Fitting an antibody Fv to a Parachlamydia phospholipase D-like protein

This site posed a problem of mixed chemistry. On the target, a phospholipase D-like domain-containing protein from Parachlamydia acanthamoebae, an antibody had to cover polar helix surfaces, exposed loop backbone and a few hydrophobic side chains at once. Covering nonpolar surface can pay, but every polar group buried along with it needs a partner to replace the water it loses.

The target sequence: MIELIDDAKSSIKVAMNVWSYKDISRALVRAKQRGVDVQIITIQSNKLQEAIAILTSGGIPIKWSESHYKWMLVDDYTFVNGSPN

The starting Fv: VH: DVQLQESGPSLVKPSQTLSLTCSVTGDSLKIRAVSWIRKFPGNRLEYMGYVAGRDRAYYNPSLKSRISITRDTSKNQYYLDLNSVTTEDTATYYCANLGLQYWGQGTLVTVSA VL: DIVLTQSPATLSVTPGNSVSLSCRASQSLYLSLHWYQQKSHESPRLLIKAASIRDSGIPSRFSGSGSGTDFTLSINSVETEDFGMYFCQQLHEPLYTFGGGTKLEIK

Structure prediction before any mutation:
């Protein structure tokens, strides 16, 4: 997953629970710095607080959703669906 | 550690363009995007915008007609241009990384006839 | 635009005592709020990320709490080096905005 984020050229749209993966959040911040359009939709959860801190202090705003789904779309082409552990 | 440093004129006349440079050194954090923020007399802070890789930029809508934020990757420098300034643009100008965690020391710019 | 209202505007305290500073948002931020300290002639210093996470190197006497629209910065046992301005900042949406600040001064 991190390699896919690091290879992104233009956009990343993420609808995920990112509650346990600081490295994913840091990869998204690196993409934002490269000029990739990063959009994040997730649920409100205290378990996400550290990810929220990484993303917001990296300049990535977060949209809040009531739906619990997991997918990522990279460069409008590469679609990832599942529950990584 | 990373260091951001603002530079440019401290005095600009009304109707002119205010031009500032942010130089990034000690780039252990690999900063590739910079935000500009200003503080007015009276301690009000205003986010002005950012520039990131591939020259992707965001501008505060209240400034959008007058502002340009650009970069030169070969010099690791970032630039703020604010056109048609008035005395109301007198402020201390800061550059920072994209998420405003690391700030430069700031430079006071006075707009006066 | 998201408006952040900080209160009180000025807070006088004797070193050793504890204080709380308020930041109220015009719409829910959930946890997307940072706190900054700015002393005279210095740049802002990030204290608290995501409502309650201290930035690296920030003393444990600083703590943040709250979510949604009501946020609090607490300073336990204020030290003389803590006097200065405190700002909240929202990172919920791209026009990032700051509160008007609270001046913490010696009583």

Every structure and outcome here reflects a model's prediction of the interface, and none was measured in a laboratory. Numbering runs sequentially along each chain, without an antibody numbering scheme. Binder residues carry the prefix VH or VL, and all others belong to the target.

At the start, VH met the helix end at target K32 and Q33 and the loop at G35. VL covered the helix from target Q49 to S57 and reached Q44, S45 and W64 beside it. Each mutant was built on the current lead, the best design up to that point, and compared with it.

The first mutant was VL H92→R, in CDR-L3, where the histidine grazed target P61, I62 and W64. Carrying it, the binder was predicted to bind worse than the current lead. Arginine only brushed the same residues, so it may have brought a long, charged side chain to the interface without gaining a partner.

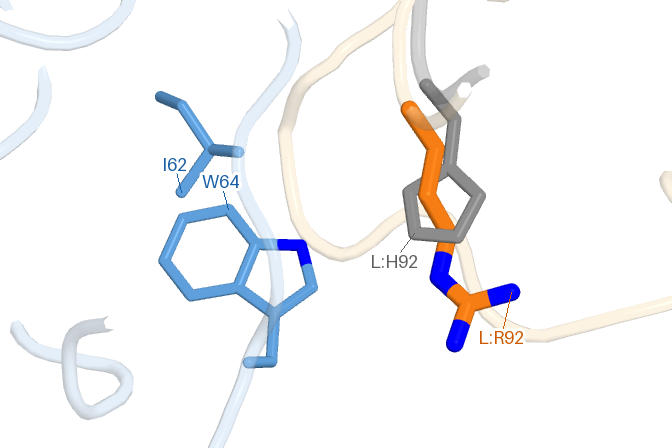
VL H92→R beside target I62 and W64, with the old side chain gray, the new one orange and target residues blue. In every panel, a dashed line is a polar contact in that particular model; the text counts only contacts that most of the models share.

VH L98→I altered a CDR-H3 leucine that rested against target K32. Against the current lead, it was predicted to leave a poorer binder. Isoleucine still met K32, so the contacts did not explain the loss, though branching closer to the backbone may have suited the loop less well.

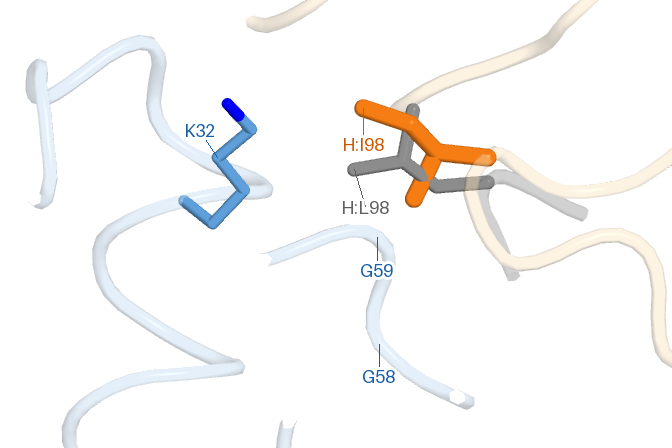
VH L98→I with target K32, G58 and G59.

VH L98→K, VH G99→Y and VL L91→V came together. The VH leucine lay against target K32, the glycine skimmed T56 through G59, and the VL leucine contacted T56. Much weaker binding was computed, and the model could not place the Fv reliably. Lysine beside target K32 could have been repelled, and tyrosine could have lacked room, but neither effect was isolated.

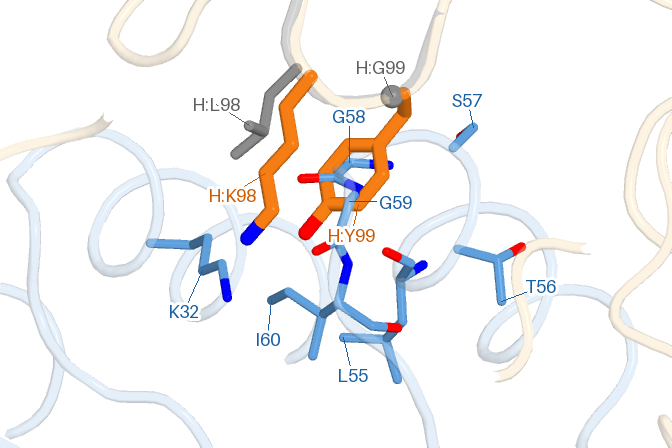
VH G99→Y and VH L98→K laid onto the earlier design's pose, near target K32 and L55 through I60.

VL E93→S replaced a CDR-L3 glutamate at the fringe of target P61. Engineered into the current lead, it tightened predicted binding and was carried forward. Serine stayed just as marginal. Elsewhere, VH Q101 gained contact with target S57 as VL H34 lost it, and VH R32 lost its backbone hydrogen bond to Q33. Removing an unpaired charge may have helped, although the contacts gave no clear reason.

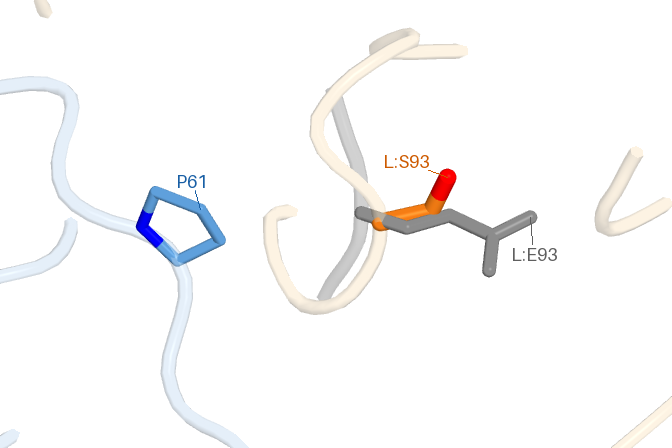
VL E93→S next to target P61.

VH I31→T changed a CDR-H1 residue with no consistent target contact. Where it was made, modelled affinity was about preserved, and the current lead stayed. Threonine did not engage the target either, and neighbouring VH R32 lost its packing on Q33 at no evident cost.

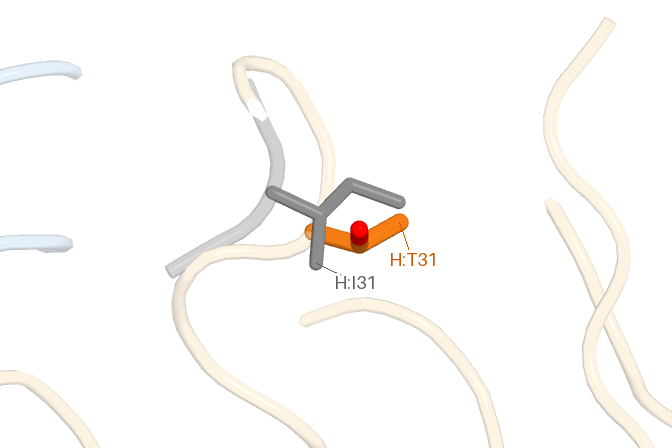
VH I31→T, with no target residue near enough to draw.

The next mutant combined VH G99→N, VL Y30→Q and VL L91→F. The glycine bordered target T56 through G59, and the leucine had met T56. The CDR-L1 tyrosine lay across Q44, S45, I52 and W64 and hydrogen-bonded to the backbone of S45 and N46. These substitutions greatly reduced predicted affinity, leaving no dependable model of the complex. Losing such a widely engaged ring was a plausible cause, though both other mutations added bulk near T56.

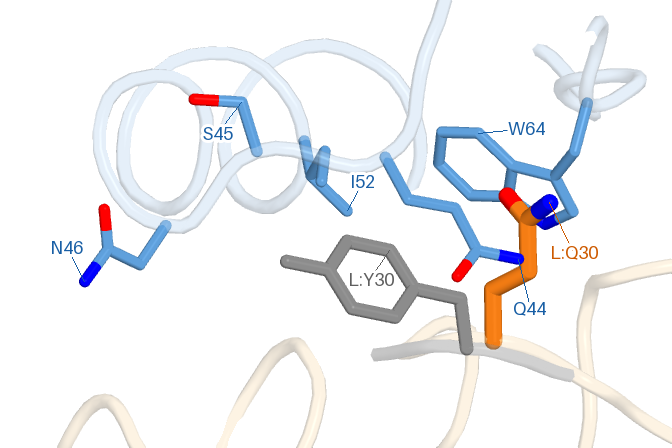
VL Y30→Q laid onto the earlier design's pose, among target Q44, S45, N46, I52 and W64.

VH R56→S was paired with VL K49→Y and VL A50→V. The arginine packed against target G35 and hydrogen-bonded to its backbone, while the framework lysine lightly touched A53 and S57. The alanine sat against I52 and A53, its backbone hydrogen-bonded to Q49. Carrying these changes, the binder was expected to bind far worse. Serine kept only the packing on G35, tyrosine met A53, and valine met I52 and T56 without the Q49 bond. VL L31 and VL S32 gained contact with W64, but VL Y30 let go of S45 and VH Q101 of S57. Larger side chains against the helix may have shifted VL.

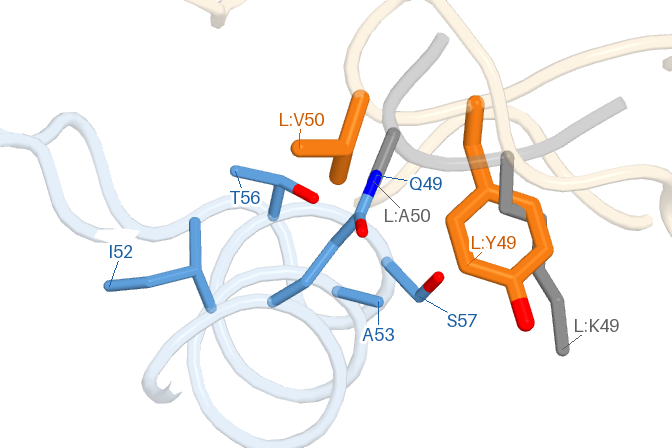
VL A50→V and VL K49→Y facing target Q49, I52, A53, T56 and S57.

Another mutant joined VH K30→T, VL Y30→F and VL I53→L. The lysine grazed target Q33, the tyrosine held its patch between Q44 and W64, and the CDR-L2 isoleucine lay on Q49 and E50. Against the current lead, the set was predicted to give a better binder, and all three were kept. Phenylalanine retained the packing on Q44, S45, I52 and W64 without the hydroxyl's hydrogen bonds, suggesting that those bonds were dispensable. Threonine and leucine touched what their predecessors had, while VL S93 gained packing on P61 and VH R32 lost it on Q33. No single mutation could be credited.

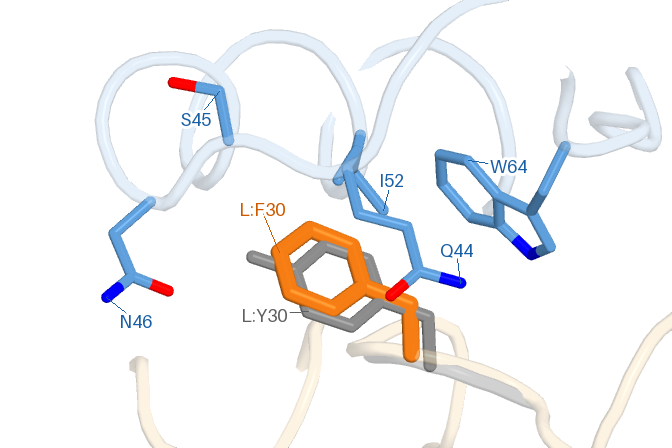
VL Y30→F with target Q44, S45, N46, I52 and W64.

VH A52→G, VL S32→N and VL S52→V followed. The alanine lay at the edge of target K32, Q33 and G35, VL S32 skimmed I52, T56 and W64, and VL S52 hydrogen-bonded to Q49. Far weaker binding was computed, with no trustworthy placement of the Fv. Valine's side chain cannot hydrogen-bond, asparagine may have crowded its neighbours, and glycine may have loosened CDR-H2, but their shares remained unknown.

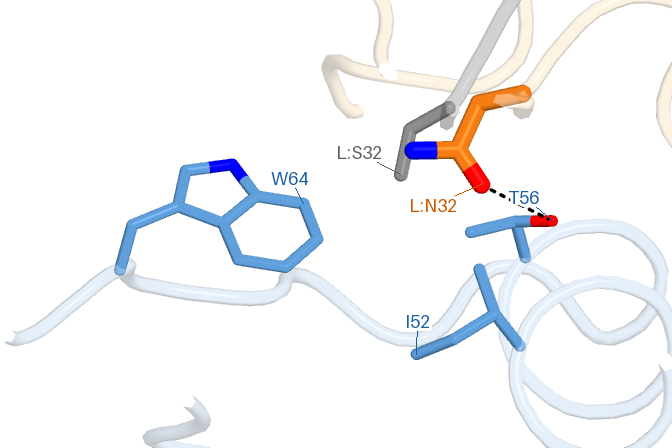
VL S32→N near target I52, T56 and W64.

VH R54→N was combined with VL L91→I and VL H92→Q. The CDR-H2 arginine reached target K9, packing on it and hydrogen-bonding to its backbone. The leucine by then lay along G59, I60 and P61, and the histidine just touched P61. Engineered into the current lead, the trio tightened modelled binding and was carried forward. Asparagine settled against R34 and G35 and hydrogen-bonded to the backbone of both, isoleucine met T56, and glutamine hydrogen-bonded to W64 and the I62 backbone. VL H34 gained packing on T56, VL P94 replaced VL S93 against P61, and VH Y50 lost its bond to K32. Neutral amides can both donate and accept hydrogen bonds, which plausibly suited this exposed backbone, though the gain belonged to the set. At VL 92, glutamine found partners that arginine had not.

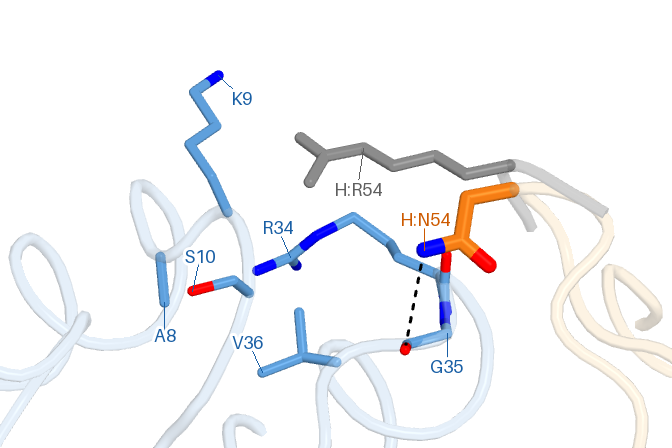
VH R54→N with target K9, R34, G35 and V36.

VH G99→F was made alone, at the glycine that skirted target S57, G58 and G59. With this mutation, predicted affinity fell sharply. The ring packed against V29, Q33, S57 and G58, but VH Q101 lost S57 and VL Q92 lost its hydrogen bonds to I62 and W64. The added bulk probably wedged the Fv out of position, so new local contact came at the expense of the wider fit.

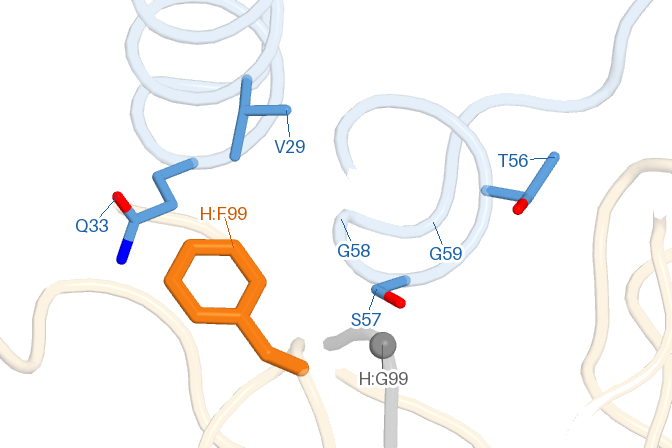
VH G99→F among target V29, Q33 and T56 through G59.

The next mutant carried VH R56→K, VL S28→Y and VL S32→M. The arginine now only brushed target G35, V36 and D37, VL S28 had no lasting contact, and VL S32 bordered I52, T56 and W64. The substitutions strongly reduced computed affinity. Lysine grazed G35, tyrosine hydrogen-bonded to Q44, methionine pressed on T56, I62 and W64, and VH R32 regained its bond to Q33. However, VL L31 lost I52, VL H34 lost T56, and VL Y96 lost its bond to the G59 backbone. The enlarged CDR-L1 side chains may have displaced their neighbours.

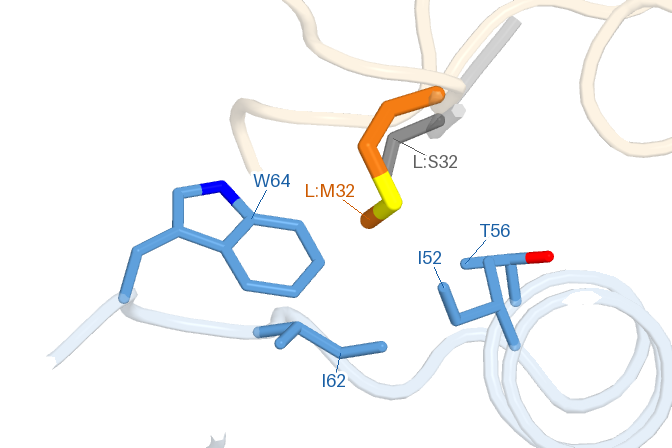
VL S32→M against target I52, T56, I62 and W64.

VL F30→L exchanged the ring that spanned target Q44, S45, I52 and W64. Carrying leucine, the binder was predicted to bind much worse. Only the W64 contact survived, and the losses spread: VL L31 left Q49, VH A33 left Q33, and VL Q92 lost its bond to I62. Hydrophobicity alone seemed insufficient at a position where tyrosine and phenylalanine had each offered a broad, flat face.

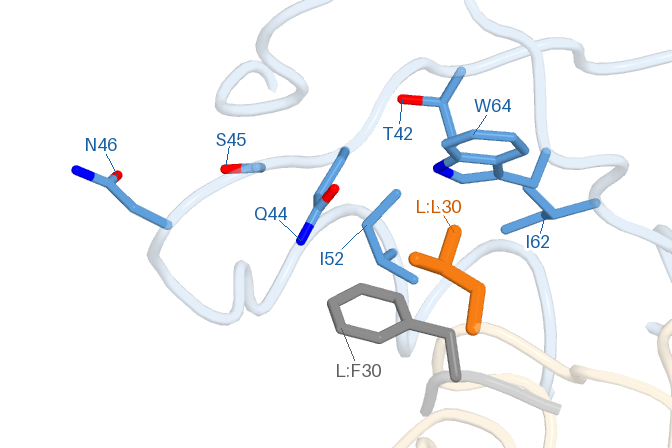
VL F30→L with target Q44, S45, I52 and W64.

VH R32→H, VH G99→D and VL K49→L were tested together. The arginine lightly touched target Q33, the glycine flanked S57 through G59, and the lysine rested on S57. Against the current lead, they were predicted to leave a poorer binder. Histidine packed on Q33, aspartate grazed S57 and G58, and leucine moved to A53. VL gained contacts at T56, S57 and P61, but VL Q92 lost its W64 bond, VL P94 left P61 and VH Q101 left S57. An unpaired carboxylate beside backbone carbonyls may have contributed.

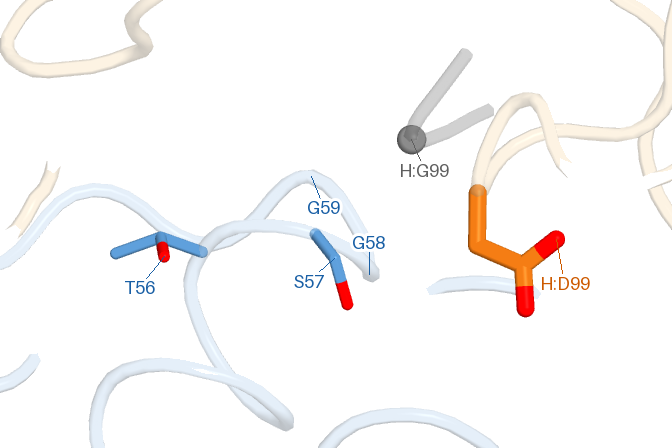
VH G99→D beside target T56 through G59.

VL P94→L replaced the CDR-L3 proline lying against target P61. Essentially unaltered binding was computed, and the proline stayed. Leucine made the same contact, suggesting that either nonpolar side chain could serve.

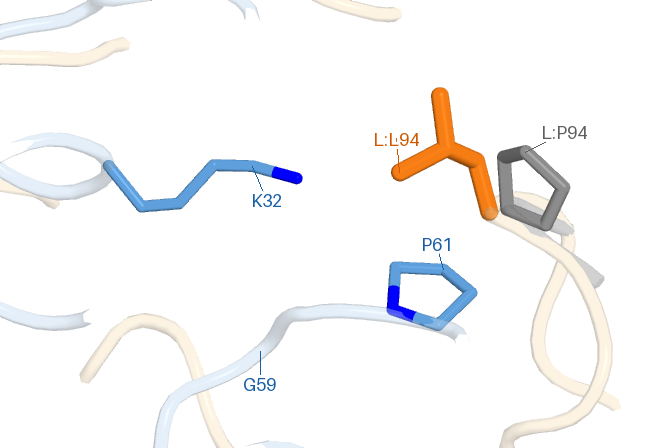
VL P94→L with target K32, G59 and P61.

VH R56→K was then made by itself, at the arginine on the margin of target G35, V36 and D37. Engineered into the current lead, it roughly preserved predicted binding and was not adopted. Lysine kept the charge and a glancing contact with G35. This pointed to VL S28→Y, VL S32→M or both as the likelier source of the earlier large loss.

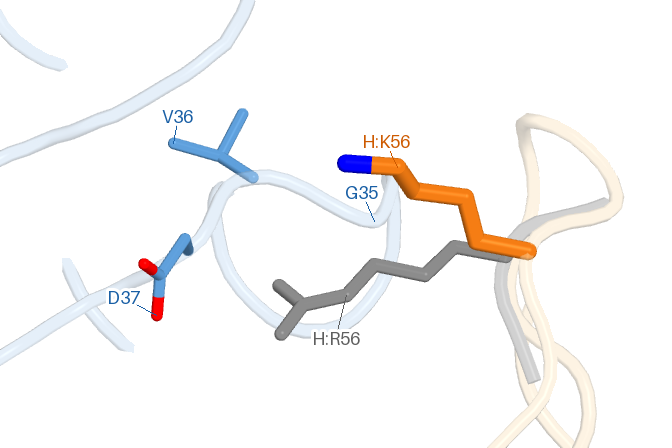
VH R56→K near target G35, V36 and D37.

VH A52→M was joined by VL L29→F and VL Y96→D. The alanine skimmed target K32 through G35, the leucine grazed W64, and the tyrosine hydrogen-bonded to the G59 backbone. Where these were made, modelled affinity dropped steeply. Methionine packed on K32 and G35, phenylalanine remained marginal, and aspartate had no stable contact. VH N54 lost packing on R34, VH L98 on Q33 and VH Q101 on S57. Both the lost G59 bond and crowding by methionine were plausible causes.

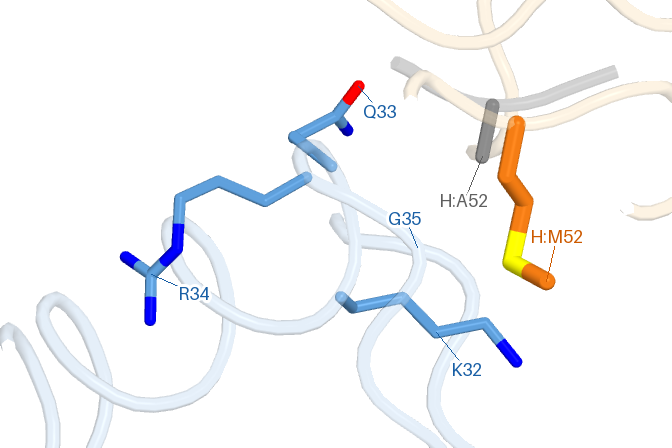
VH A52→M facing target K32, Q33, R34 and G35.

The best design overall carried VH K30→T and R54→N with VL Y30→F, I53→L, L91→I, H92→Q and E93→S. It was predicted to bind far better than the start, with a confidently modelled interface.

Its sequence: VH: DVQLQESGPSLVKPSQTLSLTCSVTGDSLTIRAVSWIRKFPGNRLEYMGYVAGNDRAYYNPSLKSRISITRDTSKNQYYLDLNSVTTEDTATYYCANLGLQYWGQGTLVTVSA VL: DIVLTQSPATLSVTPGNSVSLSCRASQSLFLSLHWYQQKSHESPRLLIKAASLRDSGIPSRFSGSGSGTDFTLSINSVETEDFGMYFCQQIQSPLYTFGGGTKLEIK

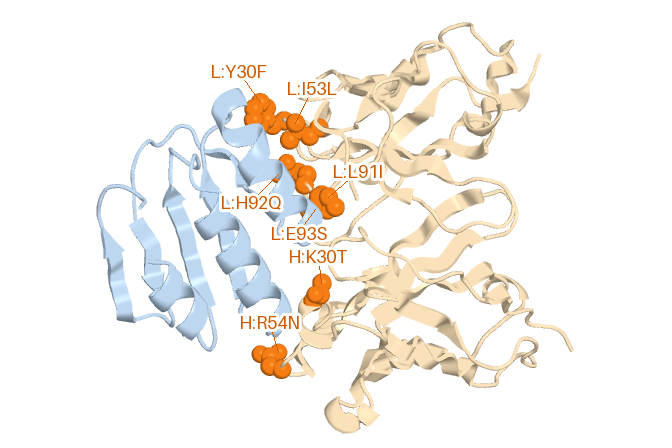
The final complex, with the target pale blue, the binder pale orange and side chains that differ from the start as orange spheres.

For this target, the predictions favor an aromatic ring at VL 30 across target Q44, S45, I52 and W64, and leucine over isoleucine at VH 98 against K32. They favor aliphatic side chains at VL 31, 53 and 91 along the helix from target Q49 to T56, with VL A50 and VL S52 hydrogen-bonding to Q49. Exposed target backbone was best served by neutral polar groups: the backbones of VH T30 and VH G53 at Q33, VH N54 at R34 and G35, VL Y96 at G59, and VL Q92 at I62, where it also reached W64. Several of these preferences rest on combined mutants or on modelled contacts alone.

The predictions also favor serine over glutamate at VL 93 and glycine at VH 99, and they disfavor arginine at VL 92 and leucine at VL 30. Enlarging VL 32, VL 50 or VH 52 looked risky, though each was tested only alongside other changes. VH 31, VH 56 and VL 94 tolerated their single substitutions. Above all, the models argue against adding bulk where small residues already sit close to the target, since the contacts gained there repeatedly came with losses elsewhere.